Student: The target is DSM104443_00652, a UPF0102 family protein from Betaproteobacteria, and the site spans parts of its helices, strands and loops. The binder is a nanobody, and both chains are numbered sequentially.

The target sequence: MPRVATGRRTARQVDGVAAEDRAAQHLADHGLVILARNFRTRFGEVDLIARDEGTLVFVEVRRRLSSARWGGALESVGPLKQRRLVAAARIYLSRLPSEPPCRFDVVALEGEECIWVRDAFVIA

The starting nanobody: EVQLVESGGGLVQAGGSLRLFCAASGFTLSDYTVAWLRQAPGKRREWVALIEPNGRTHYADSVKDRFTISRDNAKNTVSLQMNSLKPEDTAIYFCARYDFYGRELWGQGTQVTVSS

This is the structural model for those sequences.
Amino acid sequence: MPRVATGRRTARQVDGVAAEDRAAQHLADHGLVILARNFRTRFGEVDLIARDEGTLVFVEVRRRLSSARWGGALESVGPLKQRRLVAAARIYLSRLPSEPPCRFDVVALEGEECIWVRDAFVIA
Amino acid sequence: EVQLVESGGGLVQAGGSLRLFCAASGFTLSDYTVAWLRQAPGKRREWVALIEPNGRTHYADSVKDRFTISRDNAKNTVSLQMNSLKPEDTAIYFCARYDFYGRELWGQGTQVTVSS
């Protein structure tokens, strides 16, 4: 079966880019500034990093199957994923001269729907 | 010294077109997210269009399909092509650059006035 990828991308990465673009557009429509995408470390990754006025926002982008009703986006980021997000976020923050307010948001996409959960969890 | 300088504002009839430019000095503009925002009299400032370092663009619903943000890396500029202008597009237009950490650099703004 031929792969769609050229270079380092797979079919899943192409699908993830489309979902990420939709999430970025949704956040931008609500006044957030997209600063960076796909910030990766050895211990975790952040899909989108944005600014909401004075607050840095670390965003996890999720795709939902249309047939799955698990209580929405609030359920979709488990403890392991949260730890990975926090690990990457702490590395990002360590590069700043001072640490601004920050939060973690989740954007869940299903078909044409986009559910944005602000402040989905806190750093422990 | 780092700065942004906007140009291209002016008076134009409804239905007309105008192109704004944002020129950067002291840094490479394509390394950063750049946005156009506008502020009409008596209203709060609103974003208009945004271009990411990877070239992705985003538009407010009110200007989608009429405005185009683009970047010229060789000239170190970002521009906003504004077509089908309406009186409600009248505002001071600002260019802003956001660094990797969300810090802002603003231009001084350029006035756009659309007469009916």

Tutor: All structures and outcomes here are computed, not measured, with each effect coming from a comparison of predicted interfaces. Each candidate makes swaps in the parent sequence, the best nanobody so far.

Student: What comes of changing tyrosine 59 to isoleucine in CDR2, with phenylalanine 100 to glycine and tyrosine 101 to leucine in CDR3?

Tutor: Predicted affinity falls sharply. In the parent, the backbones of Tyr59 and Phe100 hydrogen-bond to target Gln25 and Tyr92 respectively, while Tyr101 rests against target Arg95 and Leu96. The candidate cannot be placed reliably, and no single swap can be blamed.

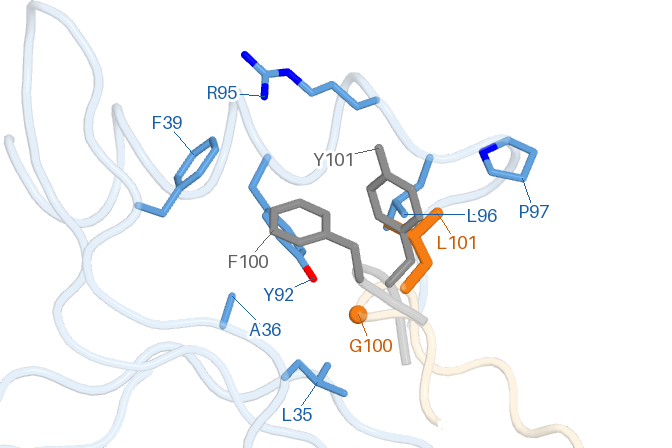
Tyrosine 101 to leucine and phenylalanine 100 to glycine on the parent's pose, with old side chains gray, new ones orange, and target residues including Tyr92, Arg95 and Leu96 blue. In every panel, a dashed line is a polar contact in that particular model; the text goes by what most predictions agree on, which may be fewer bonds.

Student: And phenylalanine 100 to tyrosine alone?

Tutor: That is predicted to be harmless. The backbone bond to target Tyr92 persists, and the ring now leans on that residue without evident benefit, so the parent stays.

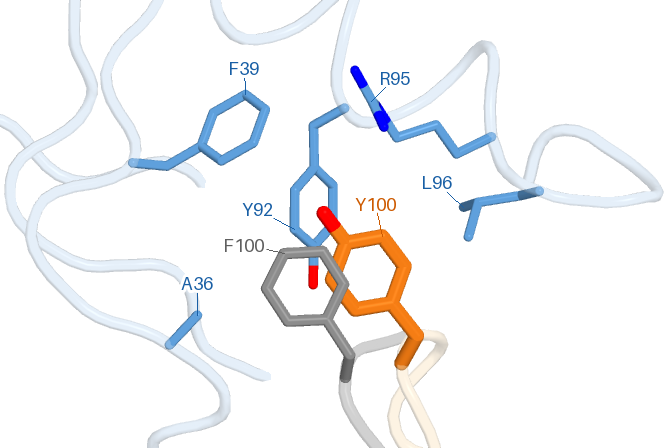
Phenylalanine 100 to tyrosine, near target Phe39 and Tyr92.

Student: What about glycine 102 to aspartate, in CDR3?

Tutor: It is predicted to be very harmful. Glycine's backbone hydrogen-bonds to target Arg51. An acid might seem to suit that arginine, yet no dependable complex emerges, perhaps because a side chain does not fit.

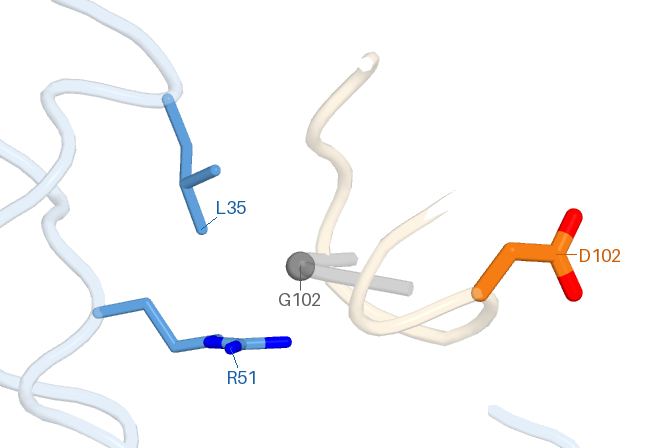
Glycine 102 to aspartate on the parent's pose, with target Leu35 and Arg51.

Student: Suppose CDR3 takes phenylalanine 100 to tyrosine, tyrosine 101 to phenylalanine and glutamate 104 to aspartate?

Tutor: Predicted affinity falls steeply, and the placement becomes uncertain. The parent's Glu104 forms a salt bridge with target Arg51, which the shorter aspartate may struggle to reach. But binder residue 101 also loses its hydroxyl, and only the swap at 100 is separately predicted to be harmless.

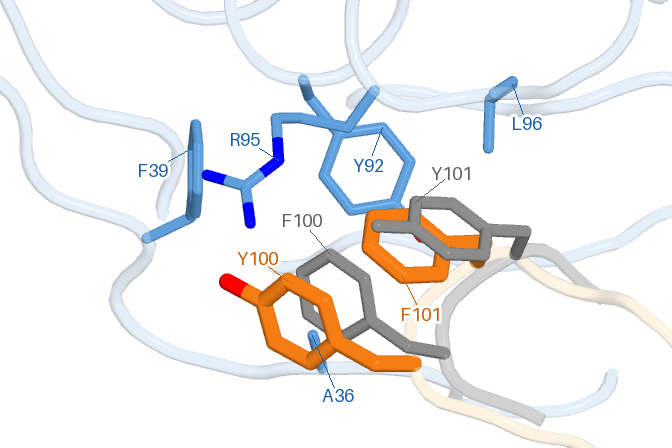
Tyrosine 101 to phenylalanine and phenylalanine 100 to tyrosine, with target Tyr92, Arg95 and Leu96.

Student: How about threonine 33 to methionine in CDR1, threonine 57 to asparagine in CDR2 and glutamate 104 to glutamine?

Tutor: Together they are predicted to be severely harmful, leaving no trustworthy pose. The parent's Thr33 hydrogen-bonds to the backbone of target Ile34, and its Thr57 only grazes target Gln25. Methionine lacks threonine's hydroxyl and glutamine lacks the charge that pairs with target Arg51, so either loss could matter.

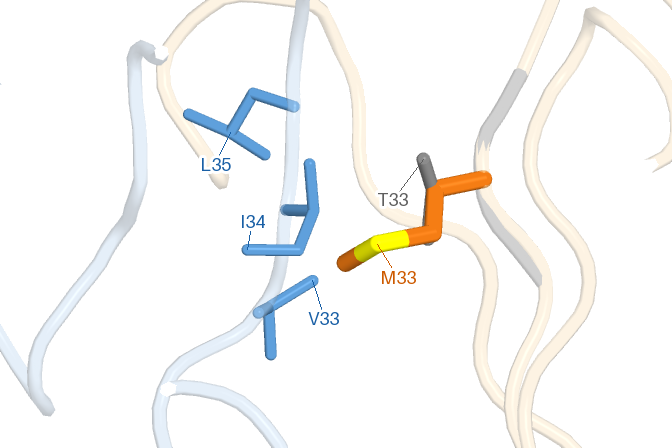
Threonine 33 to methionine on the parent's pose, with target Val33, Ile34 and Leu35.

Student: What does glutamate 52 to valine do in CDR2?

Tutor: Predicted affinity falls a long way. Glutamate lies against target Ile34 and makes a salt bridge with target Arg37. Valine could offer nonpolar contact but no charge, which may be why the nanobody finds no clear position.

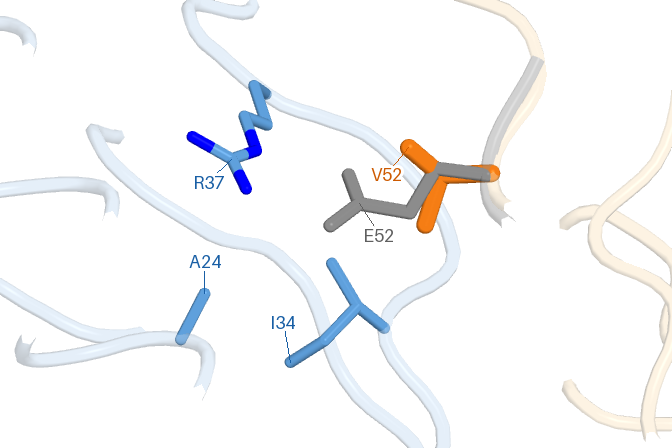
Glutamate 52 to valine on the parent's pose, with target Ile34 and Arg37.

Student: And glycine 102 to alanine?

Tutor: This swap is predicted to be very harmful. One added methyl, where the backbone bonds to target Arg51, leaves the complex in doubt. That suggests tight space or a backbone shape that favors glycine.

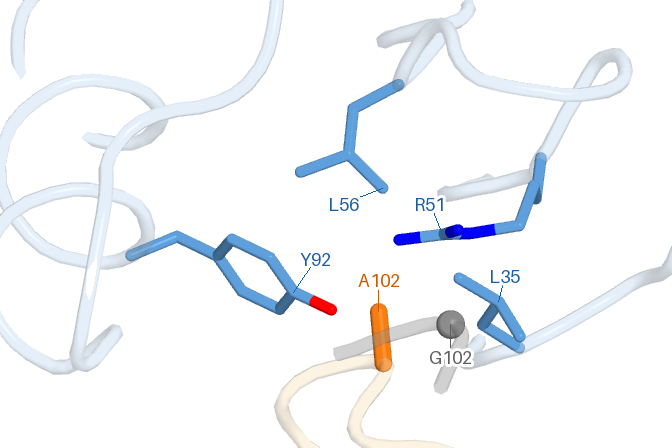
Glycine 102 to alanine, with target Leu35, Arg51 and Leu56.

Student: What of glycine 102 to tryptophan?

Tutor: Again predicted affinity falls sharply, with no reliable pose. Acidic, tiny and bulky replacements all fare badly, so the approach to target Arg51 probably depends on glycine itself.

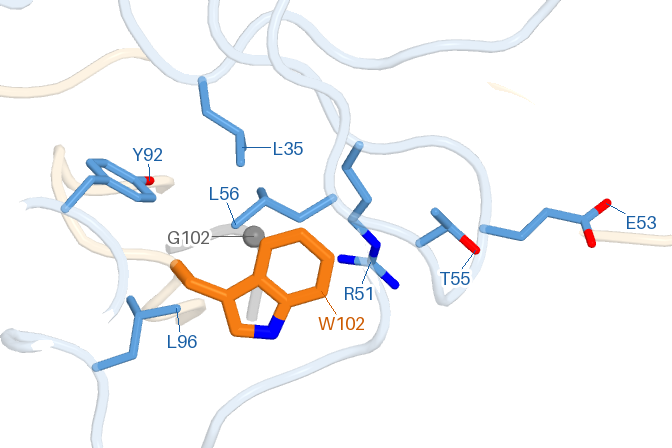
Glycine 102 to tryptophan, with target Arg51, Leu56 and Tyr92.

Student: How does leucine 50 to phenylalanine fare in CDR2?

Tutor: Predicted affinity rises, and this becomes the parent sequence. Leucine contacts target Val33, while phenylalanine also reaches target Ala28 and Ile34. The broader ring seems to cover this hydrophobic patch more fully.

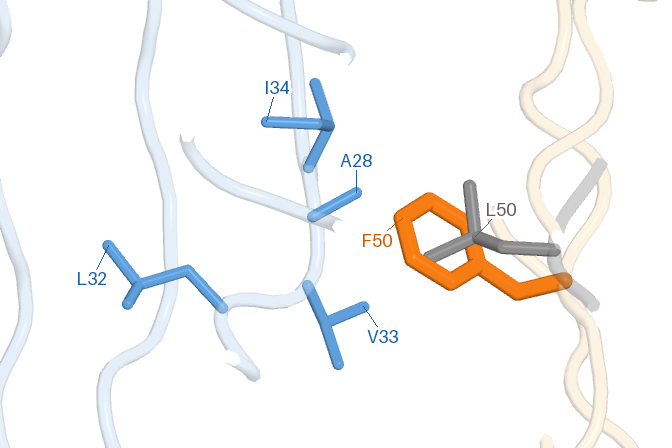
Leucine 50 to phenylalanine, with target Ala28, Val33 and Ile34.

Student: What about tyrosine 101 to aspartate?

Tutor: It is predicted to be helpful and is carried forward. In the current parent, tyrosine touches target Tyr92, Arg95 and Leu96, whereas aspartate touches target Leu96 and Pro100. A negative charge may suit the vicinity of Arg95, but no salt bridge appears, so the contacts leave the gain unexplained.

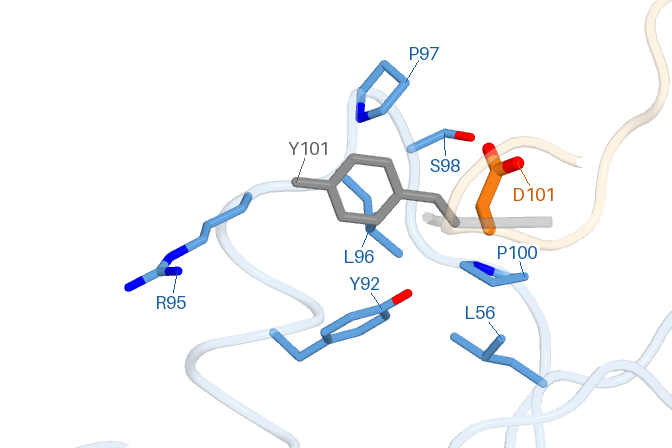
Tyrosine 101 to aspartate, with target Arg95, Leu96 and Pro100.

Student: And the binder's phenylalanine 100 to asparagine?

Tutor: Predicted affinity holds about level, and the parent keeps phenylalanine. The bond to target Tyr92 survives, as it does with tyrosine, suggesting that the backbone matters more here than the ring.

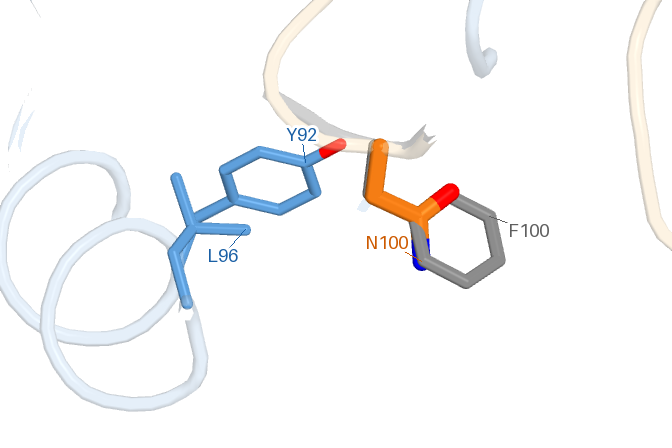
Phenylalanine 100 to asparagine, with target Tyr92 and Leu96.

Student: What happens with glutamate 52 to glutamine?

Tutor: Predicted affinity falls heavily, and no convincing complex forms. Glutamine has nearly glutamate's shape but cannot make the salt bridge to target Arg37. Taken with valine, this points to the charge as the important feature.

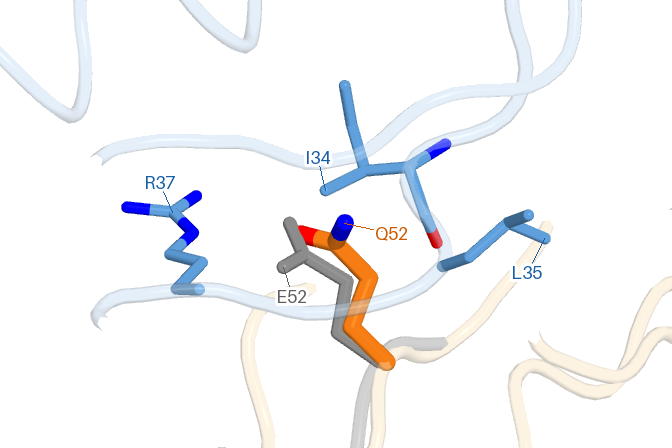
Glutamate 52 to glutamine on the parent's pose, with target Ile34 and Arg37.

Student: Suppose a candidate combines arginine 56 to tyrosine and tyrosine 59 to histidine in CDR2 with arginine 103 to lysine in CDR3?

Tutor: Predicted affinity rises, and all three enter the parent sequence. Binder Arg56 forms a salt bridge with target Asp21 but sits near the positive target Arg37. Tyrosine still lies against Asp21 and plausibly relieves that repulsion. Before and after, binder residue 59 has no lasting contact and residue 103 just brushes target Ser98. Still, no swap is isolated, so the credit stays with the set.

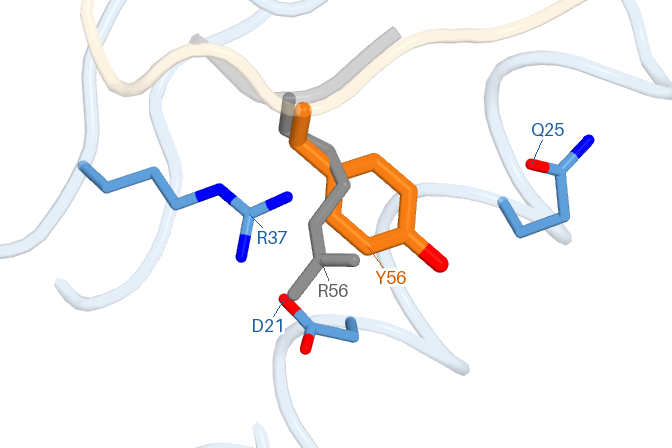
Arginine 56 to tyrosine, with target Asp21, Gln25 and Arg37.

Student: What about phenylalanine 50 to asparagine?

Tutor: That is predicted to be very harmful. The small polar side chain loses touch with target Ala28, Val33 and Ile34, probably leaving the patch poorly covered. Binder Tyr98 also loses target Leu35, and a new contact between binder Tyr56 and target Arg37 does not compensate.

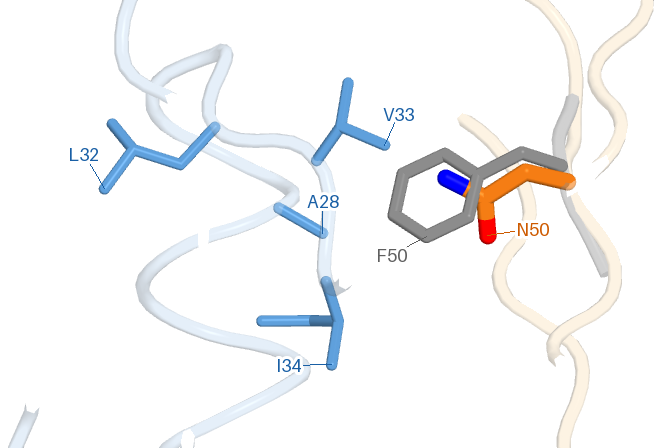
Phenylalanine 50 to asparagine, with target Ala28, Val33 and Ile34.

Student: And tyrosine 98 to tryptophan, in CDR3?

Tutor: Predicted affinity falls steeply. Tryptophan keeps tyrosine's contacts with target Leu35 and Arg51 but loses target Val33. Binder Phe100 gains packing against target Ala36 and Tyr92, hinting that the larger ring shifts the loop.

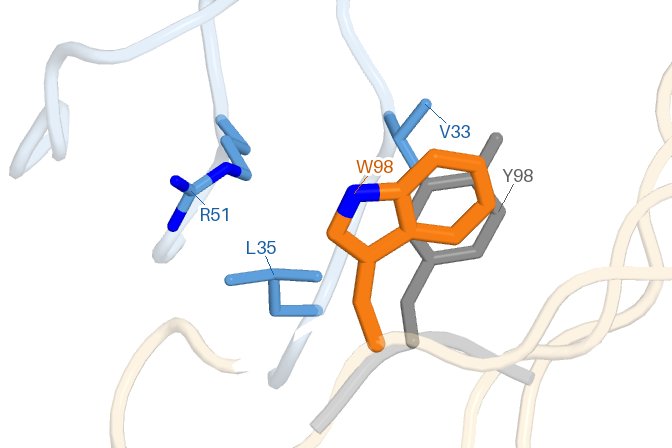
Tyrosine 98 to tryptophan, with target Val33, Leu35 and Arg51.

Student: What does proline 53 to alanine do in CDR2?

Tutor: It is predicted to be harmless, though it is not adopted. Proline only skims target Leu35 and alanine makes no consistent contact, so little seems to be at stake.

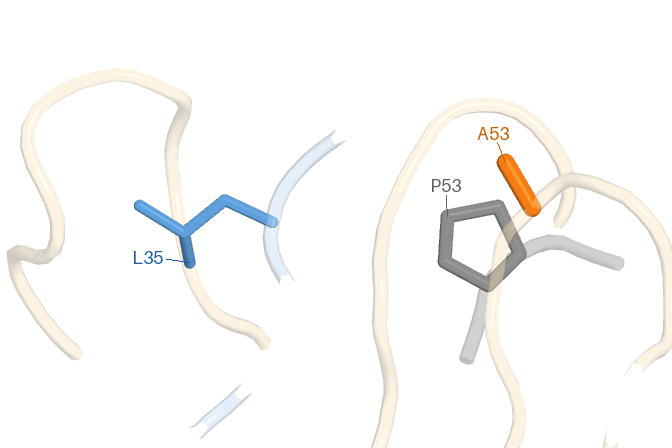
Proline 53 to alanine, with target Leu35.

Student: How about glutamate 104 to tyrosine?

Tutor: Predicted affinity falls greatly. Tyrosine still rests on target Arg51 and adds a hydrogen bond to the backbone of target Glu53, while binder Tyr56 and Asp101 pick up target Arg37 and Pro97 respectively. But the salt bridge disappears, as does the backbone bond from binder Phe100 to target Tyr92. Those losses apparently outweigh the additions.

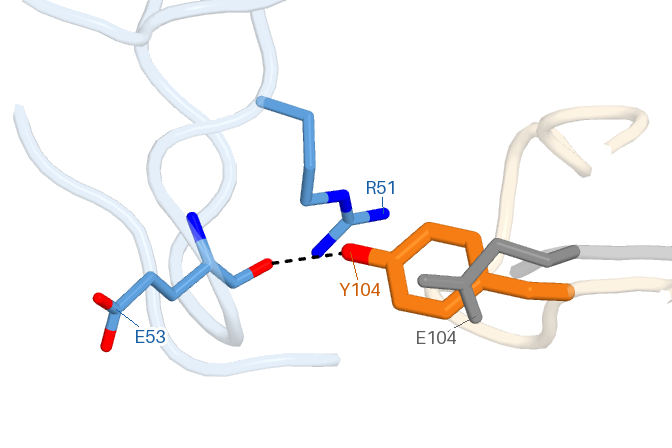
Glutamate 104 to tyrosine, with target Arg51 and Glu53.

Student: Which design comes out best overall?

Tutor: The one carrying Phe50, Tyr56, His59, Asp101 and Lys103. Its interface is confidently modelled, and its predicted affinity is far above that of the start.

Its sequence: EVQLVESGGGLVQAGGSLRLFCAASGFTLSDYTVAWLRQAPGKRREWVAFIEPNGYTHHADSVKDRFTISRDNAKNTVSLQMNSLKPEDTAIYFCARYDFDGKELWGQGTQVTVSS

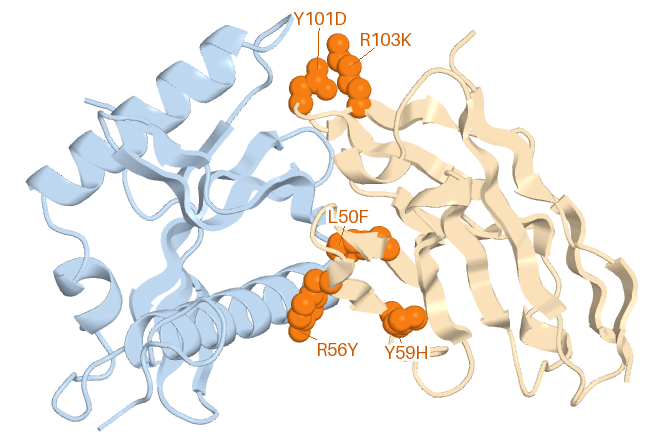
The whole final complex, with the target pale blue, the binder pale orange and side chains that differ from the start as orange spheres.

Student: So what does this target want from a binder?

Tutor: The predictions favor well-fitted rings over its hydrophobic strand and acids facing its arginines. Binder Phe50 covers target Ala28, Val33 and Ile34, and binder Tyr98 covers target Val33, Leu35 and Arg51. Binder Glu52 and Glu104 pair with target Arg37 and Arg51 respectively. The backbones of binder residues 100 and 102 add hydrogen bonds, with 100 accepting phenylalanine, tyrosine or asparagine and 102 apparently needing glycine. Binder Thr33 and His58 bond to target Ile34 and Gln25, though neither is varied alone.

On the binder, the predictions also favor aspartate at 101 and, less certainly, a neutral ring at 56. They argue against removing the charge at 52 or 104, putting a small polar residue at 50, enlarging 98 to tryptophan, or adding a side chain at 102.